The target is an archaeal aspartyl protease.

Target sequence: MSRGIKLMGLTYVKIVVENPIKLLKEEVELLVDTGATLPWIPKKILEKIDLEPIGRKKFKTISGESIERDISFARVRYREAEAIVEVVMGEEGDSAVLGIVALESMGYRVNPVTGELEYIGLLAL

Starting minibinder sequence: QEEEFEEEFEEYAKLMQRAALYNSEFREILYRFIEAYEQGDEEEMLRVIYEFIQLEEELKENQ

Modelled complex:
């Protein structure tokens, strides 16, 4: 029964997103969403740190619609952790989310009871 | 100015990022370059650029 509460609380975290080469950074609040692979960060925020699109990728929405979005690489930081990850440059109307790749790359998981981020370290391959 | 040298290295970083999006063999090259750039290690940055160019050549020969 307790596991049936998949929405044990929405968890928002403040992440520092940085241009991987330039010394430009911004703080952004993201919804923790382990159902998303990549982080989705508003393009307006990424433009403030002079992050340029490097490529595009296709995604399917829950309705089955195919959409395309710009992709880049960014450094993300949370507390003492950091990682360089692919980011989706989110357009107006997109959710701003921290996906599983960034979480795991920084060594975090979501506590299923509290909904909070727990540092567990990087897992061995 | 310092900005001119940084602009050249930034262009290589963009090329490496583009390559790394579509071929995982370039991800290690990208990470090494970013780390060297952050440390100001120009010798390592140049070494990584040479390795990047070499890997690109090898992959083109293999189609």
């Amino acid at each position: 029964m307790s596991r049936g509460i998949k929405l044990m609380g929405l968890t928002y975290v403040k992440i520092v997103v940085e241009n991987p080469i330039k010394l430009l950074k911004e703080e952004v609040e993201l919804l923790v969403d382990t159902g998303a692979t990549l982080p989705w960060i508003p393009k307006k925020i990424l433009e403030k740190i002079d992050l340029e699109p490097i490529g595009r990728k296709k995604f399917k929405t829950i309705s089955g619609e195919s959409i395309e979005r710009d992709i880049s690489f960014a450094r993300v930081r949370y507390r003492e952790a950091e990682a360089i990850v692919e980011v989706v440059m989110g357009e107006e109307g997109d959710s701003a989310v921290l996906g599983i790749v960034a979480l795991e790359s920084m060594g975090y998981r979501v506590n299923p009871v509290t909904g909070e981020l727990e540092y567990i370290g990087l897992l061995a391959l | 100015q310092e900005e001119e040298f940084e602009e050249e290295f930034e262009e290589y970083a963009k090329l490496m990022q583009r390559a790394a999006l579509y071929n995982s063999e370039f991800r290690e090259i990208l990470y090494r370059f970013i780390e060297a750039y952050e440390q100001g290690d120009e010798e390592e940055m140049l070494r990584v650029i040479y390795e990047f160019i070499q890997l690109e050549e090898e992959l083109k020969e293999n189609q």

All structures and binding changes here are computed rather than measured, and reflect how a predictive model rates each variant's interface.

## Mutant 1: position 17

With the starting design as the template, Q to V at position 17 reduces predicted binding. Q17, on the binder's first helix, rests against target I54 and F73. The mutant cannot be placed reliably on the target, so its contacts are unknown. Valine may be too short to reach these residues, and its branching near the backbone suits a helix poorly. Q17 stays.

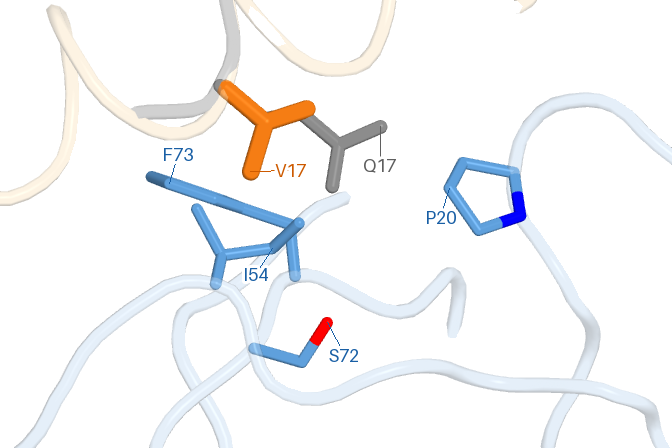
Q to V at position 17, overlaid on the template's pose near target P20, I54 and F73, with the old side chain gray, the new one orange and target residues blue. Dashes in these pictures mark polar contacts in a single prediction; the text goes by what most predictions agree on, which may be fewer bonds.

## Mutant 2: position 34

I to L at position 34 improves predicted binding. Both side chains reach from the second helix to target P20 and I84, but L34 adds a backbone hydrogen bond to target R75. Nearby, binder Y37 gains a hydrogen bond to the backbone of target I21, while binder E38 settles against target R75 and nears the like-charged target E18. Moving the branch outward may let the helix seat better. This mutant becomes the template.

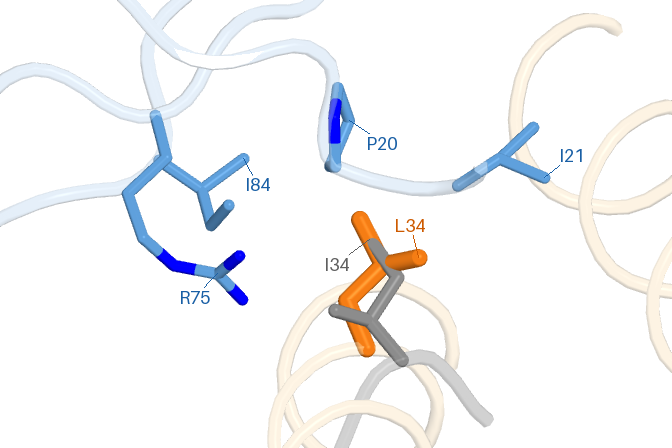
I to L at position 34, with target P20, I21, R75 and I84.

## Mutant 3: position 35

Changing E to N at position 35 improves predicted binding. The glutamate, on the second helix, only grazes target R75, whereas asparagine hydrogen-bonds to it. A well-placed neutral group seems more useful here than a poorly placed opposite charge, even though binder Y37 loses its hydrogen bond to target I21. N35 is carried forward.

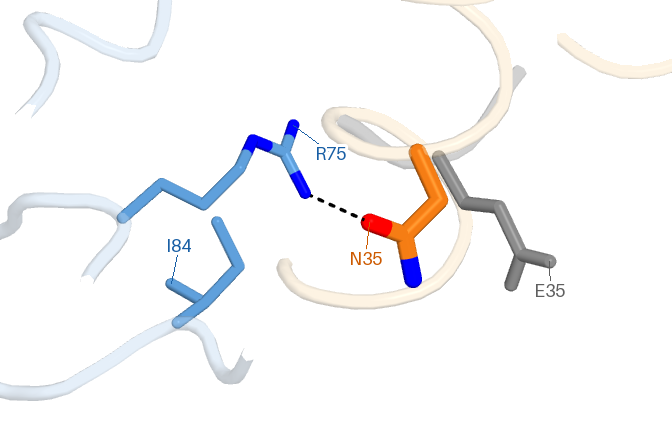
E to N at position 35, with target R75 and I84.

## Mutant 4: position 17

With Q to M at position 17, predicted binding is improved. Methionine keeps the contacts with target I54 and F73 and extends to target I21, which binder K14 now touches too. Its flexible, nonpolar chain probably suits these hydrophobic neighbors better than an amide does, while offering reach that valine lacks. M17 joins the template.

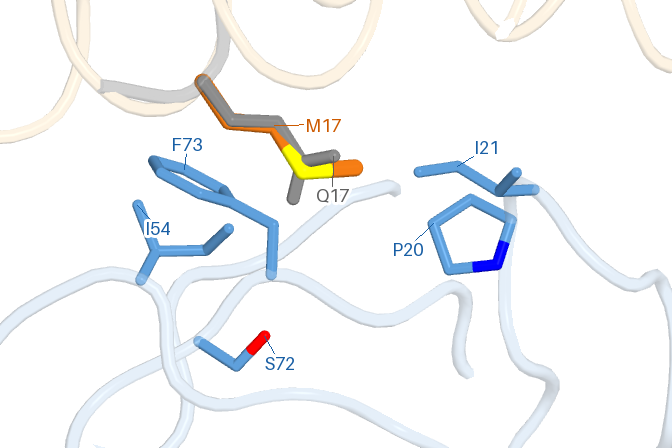
Q to M at position 17, with target P20, I21, I54 and F73.

## Mutant 5: positions 37 and 38

Y to F at position 37 and E to K at position 38 together improve predicted binding. F37 still lies against target I21 but cannot make tyrosine's backbone-directed hydrogen bond, which comes and goes between models. Binder E38 forms salt bridges with target R75 and R77 but sits near the acidic target E18 and E82. K38 instead pairs with E18 and leans on target L23 and R75, at the price of positive charge near both arginines. Binder M17 also picks up target P20. The new charge pairing may help, but neither mutation is tested alone. Both are kept.

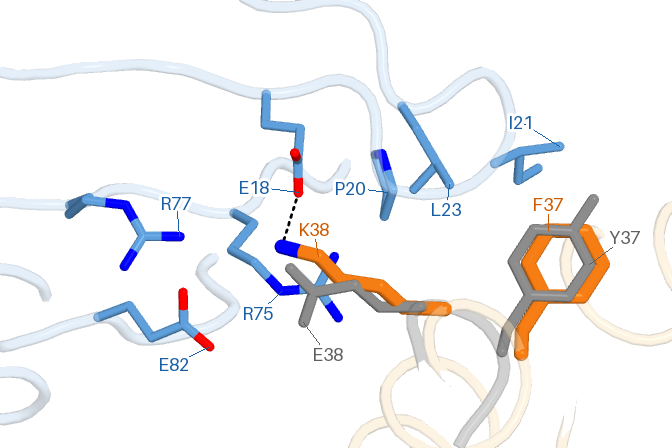
Y to F at position 37 and E to K at position 38, with target E18, I21, L23, R75, R77 and E82.

## Mutant 6: positions 17 and 38

Combining M to L at position 17 with K to F at position 38 greatly reduces predicted binding. In the template, M17 spans target P20, I21, I54 and F73, and K38 pairs with target E18. The mutant gives no trustworthy binding arrangement to compare. Phenylalanine cannot form the salt bridge and leucine may fit less well, but their effects cannot be separated. The template stands.

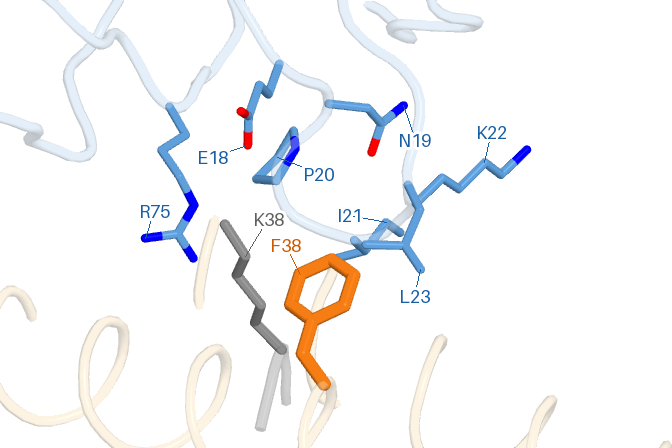
K to F at position 38, with target E18, L23 and R75.

## Mutant 7: positions 10 and 17

After E to V at position 10 and M to F at position 17, predicted binding is sharply reduced. Both first-helix sites keep their partners: target I21 for V10, and target P20, I21, I54 and F73 for F17. The losses lie nearby, as binder K14 leaves target I21 and E52, and binder R18 leaves target I54. A rigid ring may displace these neighbors, although V10 could also contribute. Neither mutation is kept.

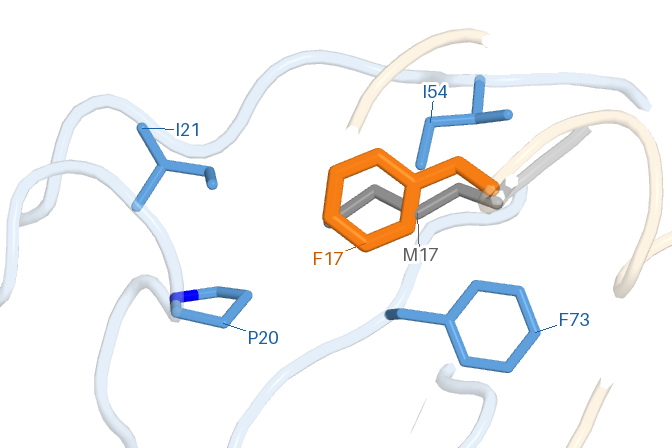
M to F at position 17, with target P20, I21, I54 and F73.

## Mutant 8: positions 14 and 22

K to R at position 14 plus Y to F at position 22 leaves predicted binding essentially unchanged. R14 preserves the salt bridge to target E52 but loses lysine's contact with target I21. F22 lacks the hydroxyl that bonds to the backbone of target R56 and finds no lasting partner. Unless the mutations offset each other, those lost contacts appear to matter little. The template keeps K14 and Y22.

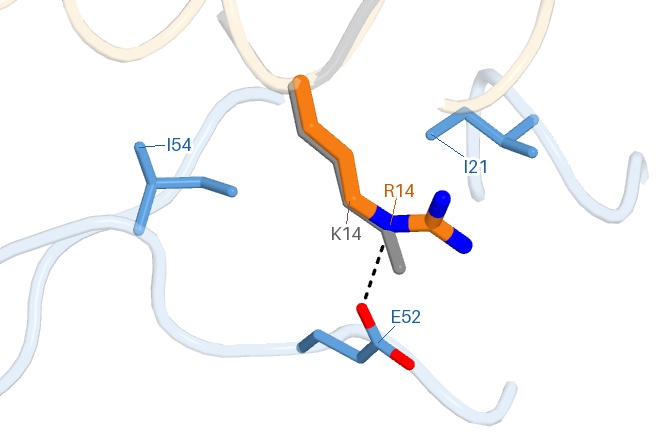
K to R at position 14, with target I21, E52 and I54.

## Mutant 9: position 34

L to I at position 34, which restores the starting residue, reduces predicted binding. Contacts with target P20 and I84 persist, but the backbone hydrogen bond to target R75 disappears. This mirrors mutant 2 and suggests that shape matters here, since the two side chains are the same size and similarly hydrophobic. L34 stays.

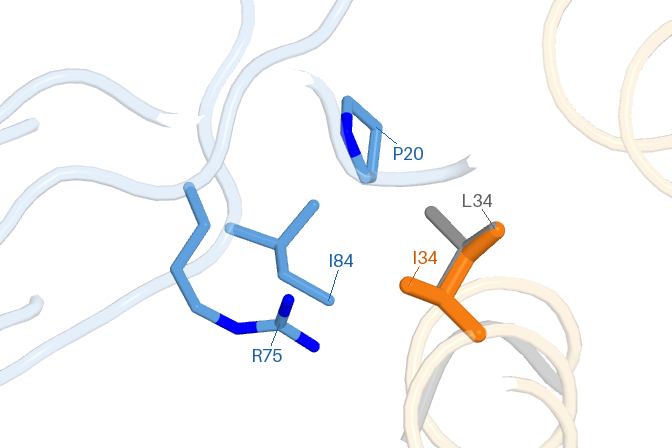
L to I at position 34, with target P20, R75 and I84.

## Mutant 10: position 18

For R to K at position 18, predicted binding is about the same. Either residue lies against target I54 from the first helix, probably using the hydrocarbon stem that both possess. The template retains R18.

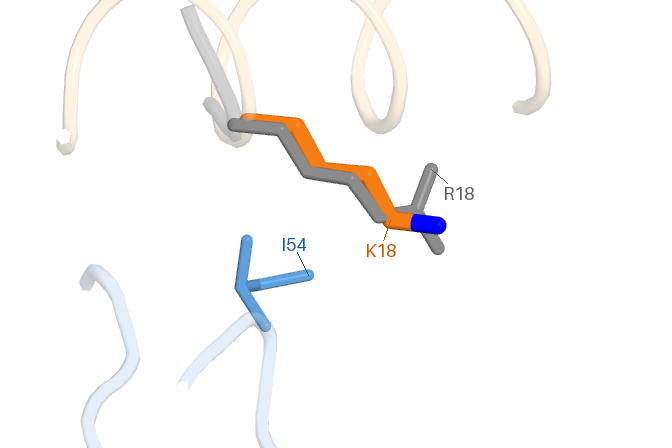
R to K at position 18, with target I54.

## Mutant 11: positions 22 and 62

Y to H at position 22 and N to R at position 62 make no appreciable difference to predicted binding. H22 gives up the hydrogen bond to target R56, and binder M17 slips away from target P20. Position 62, on the third helix, has no stable target contact as either residue. The bond to R56 again looks dispensable, and neither mutation is adopted.

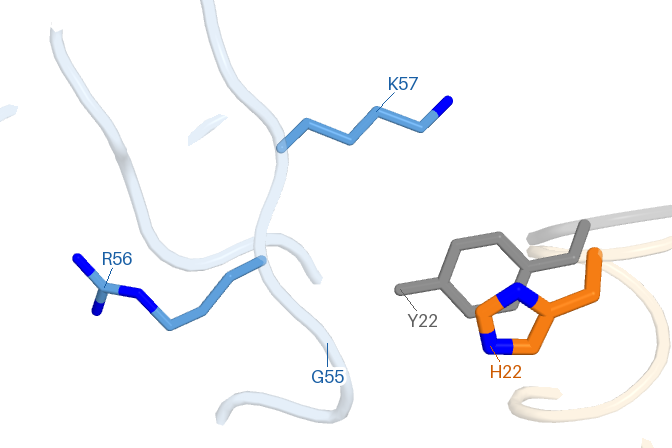
Y to H at position 22, with target G55, R56 and K57.

## Mutant 12: position 19

A to K at position 19 leaves predicted binding roughly level. Neither residue engages the target consistently, which probably explains why this first-helix site tolerates added length and charge. A19 remains.

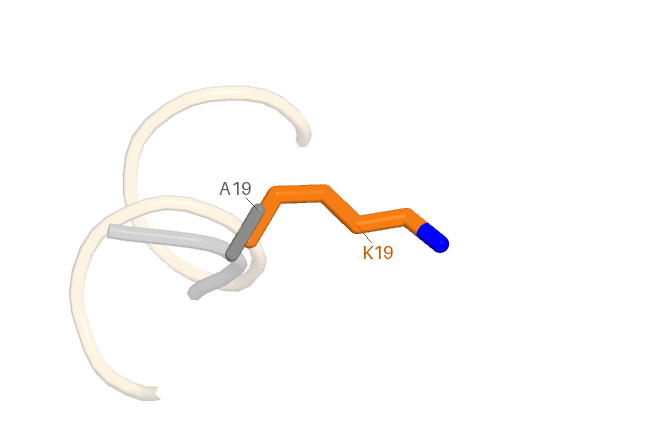
A to K at position 19, with no target residue near enough to show.

## Mutant 13: positions 17 and 21

Pairing M to I at position 17 with L to I at position 21 reduces predicted binding by a large margin. Binder I17 keeps target I21, I54 and F73 but misses P20. At binder position 21, isoleucine holds target I54, I71 and F73, yet loses leucine's contact with target E86 and its backbone hydrogen bond to target K57. The salt bridge from binder K14 to target E52 also breaks. Two side chains branched near the backbone may seat the first helix poorly, though each one's share is unknown. Both are discarded.

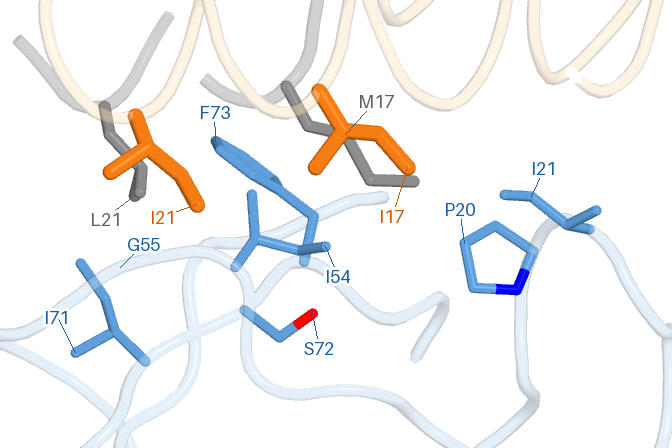
M to I at position 17 and L to I at position 21, with target P20, I21, I54, I71 and F73.

## Mutant 14: positions 10 and 14

E to R at position 10 with K to R at position 14 improves predicted binding. R10 keeps the contact with target I21 and adds a hydrogen bond to its backbone. R14, like lysine, touches target I21 and pairs with target E52, though it also approaches the positive target K22. Binder A13 loses target I21, and binder M17 loses target P20. The new hydrogen bond is a plausible source of the gain, but no mutant isolates it. Both arginines enter the template.

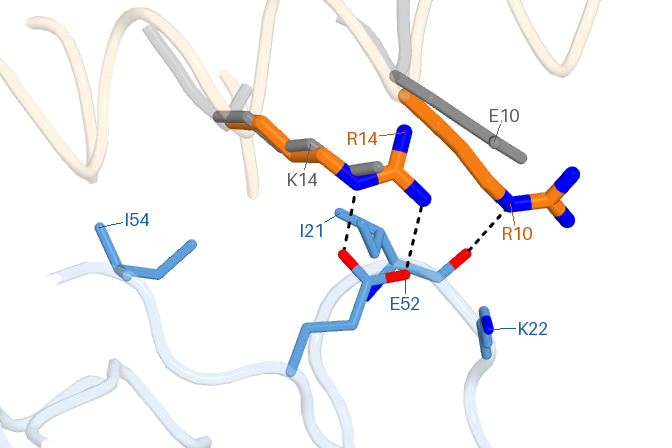
E to R at position 10 and K to R at position 14, with target I21, K22, E52 and I54.

## Mutant 15: positions 10 and 14

With R to W at position 10 and R to K at position 14, predicted binding is reduced. W10 lies against target I21 and K22 without arginine's hydrogen bond. K14 keeps the salt bridge to target E52 but loses target I21, which binder A13 regains. Aromatic bulk seems not to make up for what the two arginines provide, and both stay in the template.

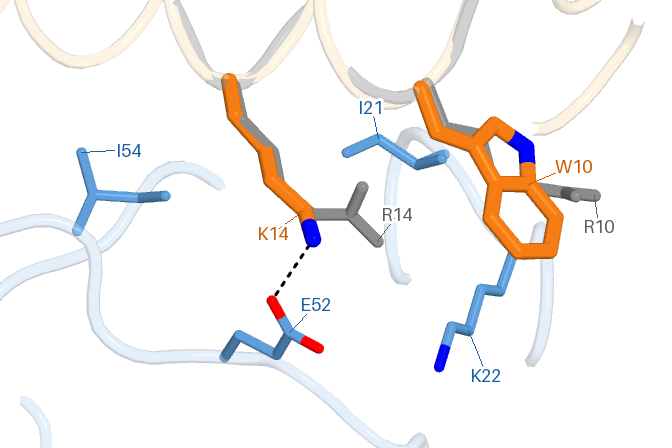
R to W at position 10 and R to K at position 14, with target I21, K22, E52 and I54.

## Mutant 16: position 62

On its own, N to R at position 62 leaves predicted binding effectively unchanged. As in mutant 11, neither side chain makes a persistent target contact. N62 is retained.

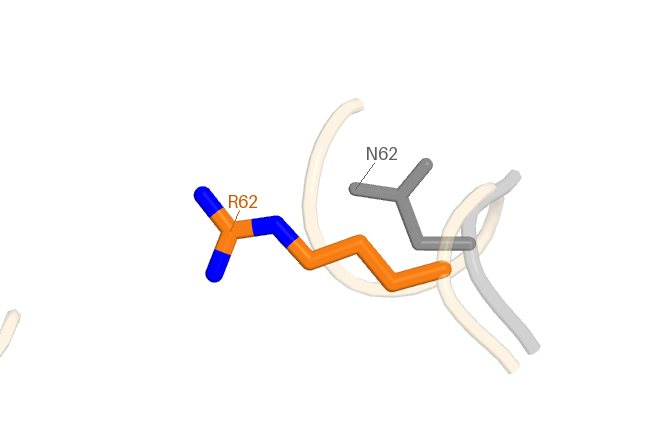
N to R at position 62, with no target residue close enough to draw.

## What the target wants from a binder

The best design is mutant 14, with a confidently modelled interface and predicted binding greatly improved over the start. It carries R10, R14, M17, L34, N35, F37 and K38.

Final sequence: QEEEFEEEFREYARLMMRAALYNSEFREILYRFLNAFKQGDEEEMLRVIYEFIQLEEELKENQ

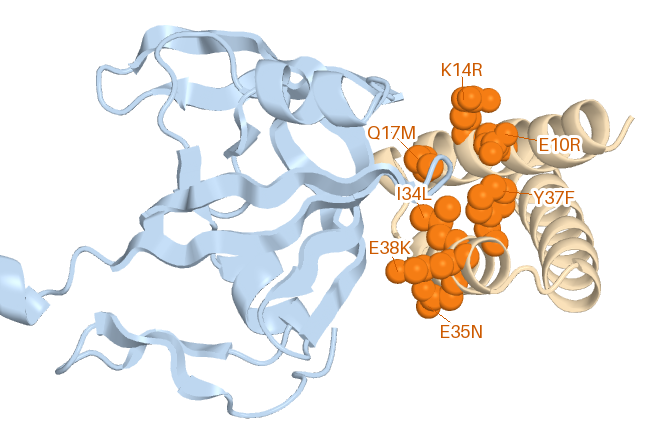
The final complex, with the target pale blue, the binder pale orange and side chains that differ from the start as orange spheres.

The predictions favor two helices covering the hydrophobic surface formed by target P20, I21, I54, I71, F73 and I84. Single mutations give the clearest support for flexible, nonpolar methionine at binder position 17, leucine at 34, and asparagine at 35 to hydrogen-bond with target R75. Binder L21 and F37 extend the nonpolar contact. Binder L30 and Y31 do too, and binder R27 pairs with target E86, but these three are untested.

Around this core, the predictions favor long, basic binder side chains: R10 reaching the backbone of target I21, R14 pairing with target E52, and K38 pairing with target E18. That evidence comes from double mutants and is less specific. Binder positions 18, 19, 22 and 62 tolerate the substitutions tried, without predicted gain.

The predictions argue against valine at binder position 17 and isoleucine at 34. Leucine, isoleucine or phenylalanine at 17, isoleucine at 21, valine or tryptophan at 10, and phenylalanine at 38 also warrant caution, although each appears only in a double mutant. Hydrophobicity alone does not seem enough for this surface: the favored side chains fit it while leaving room for hydrogen bonds and salt bridges nearby.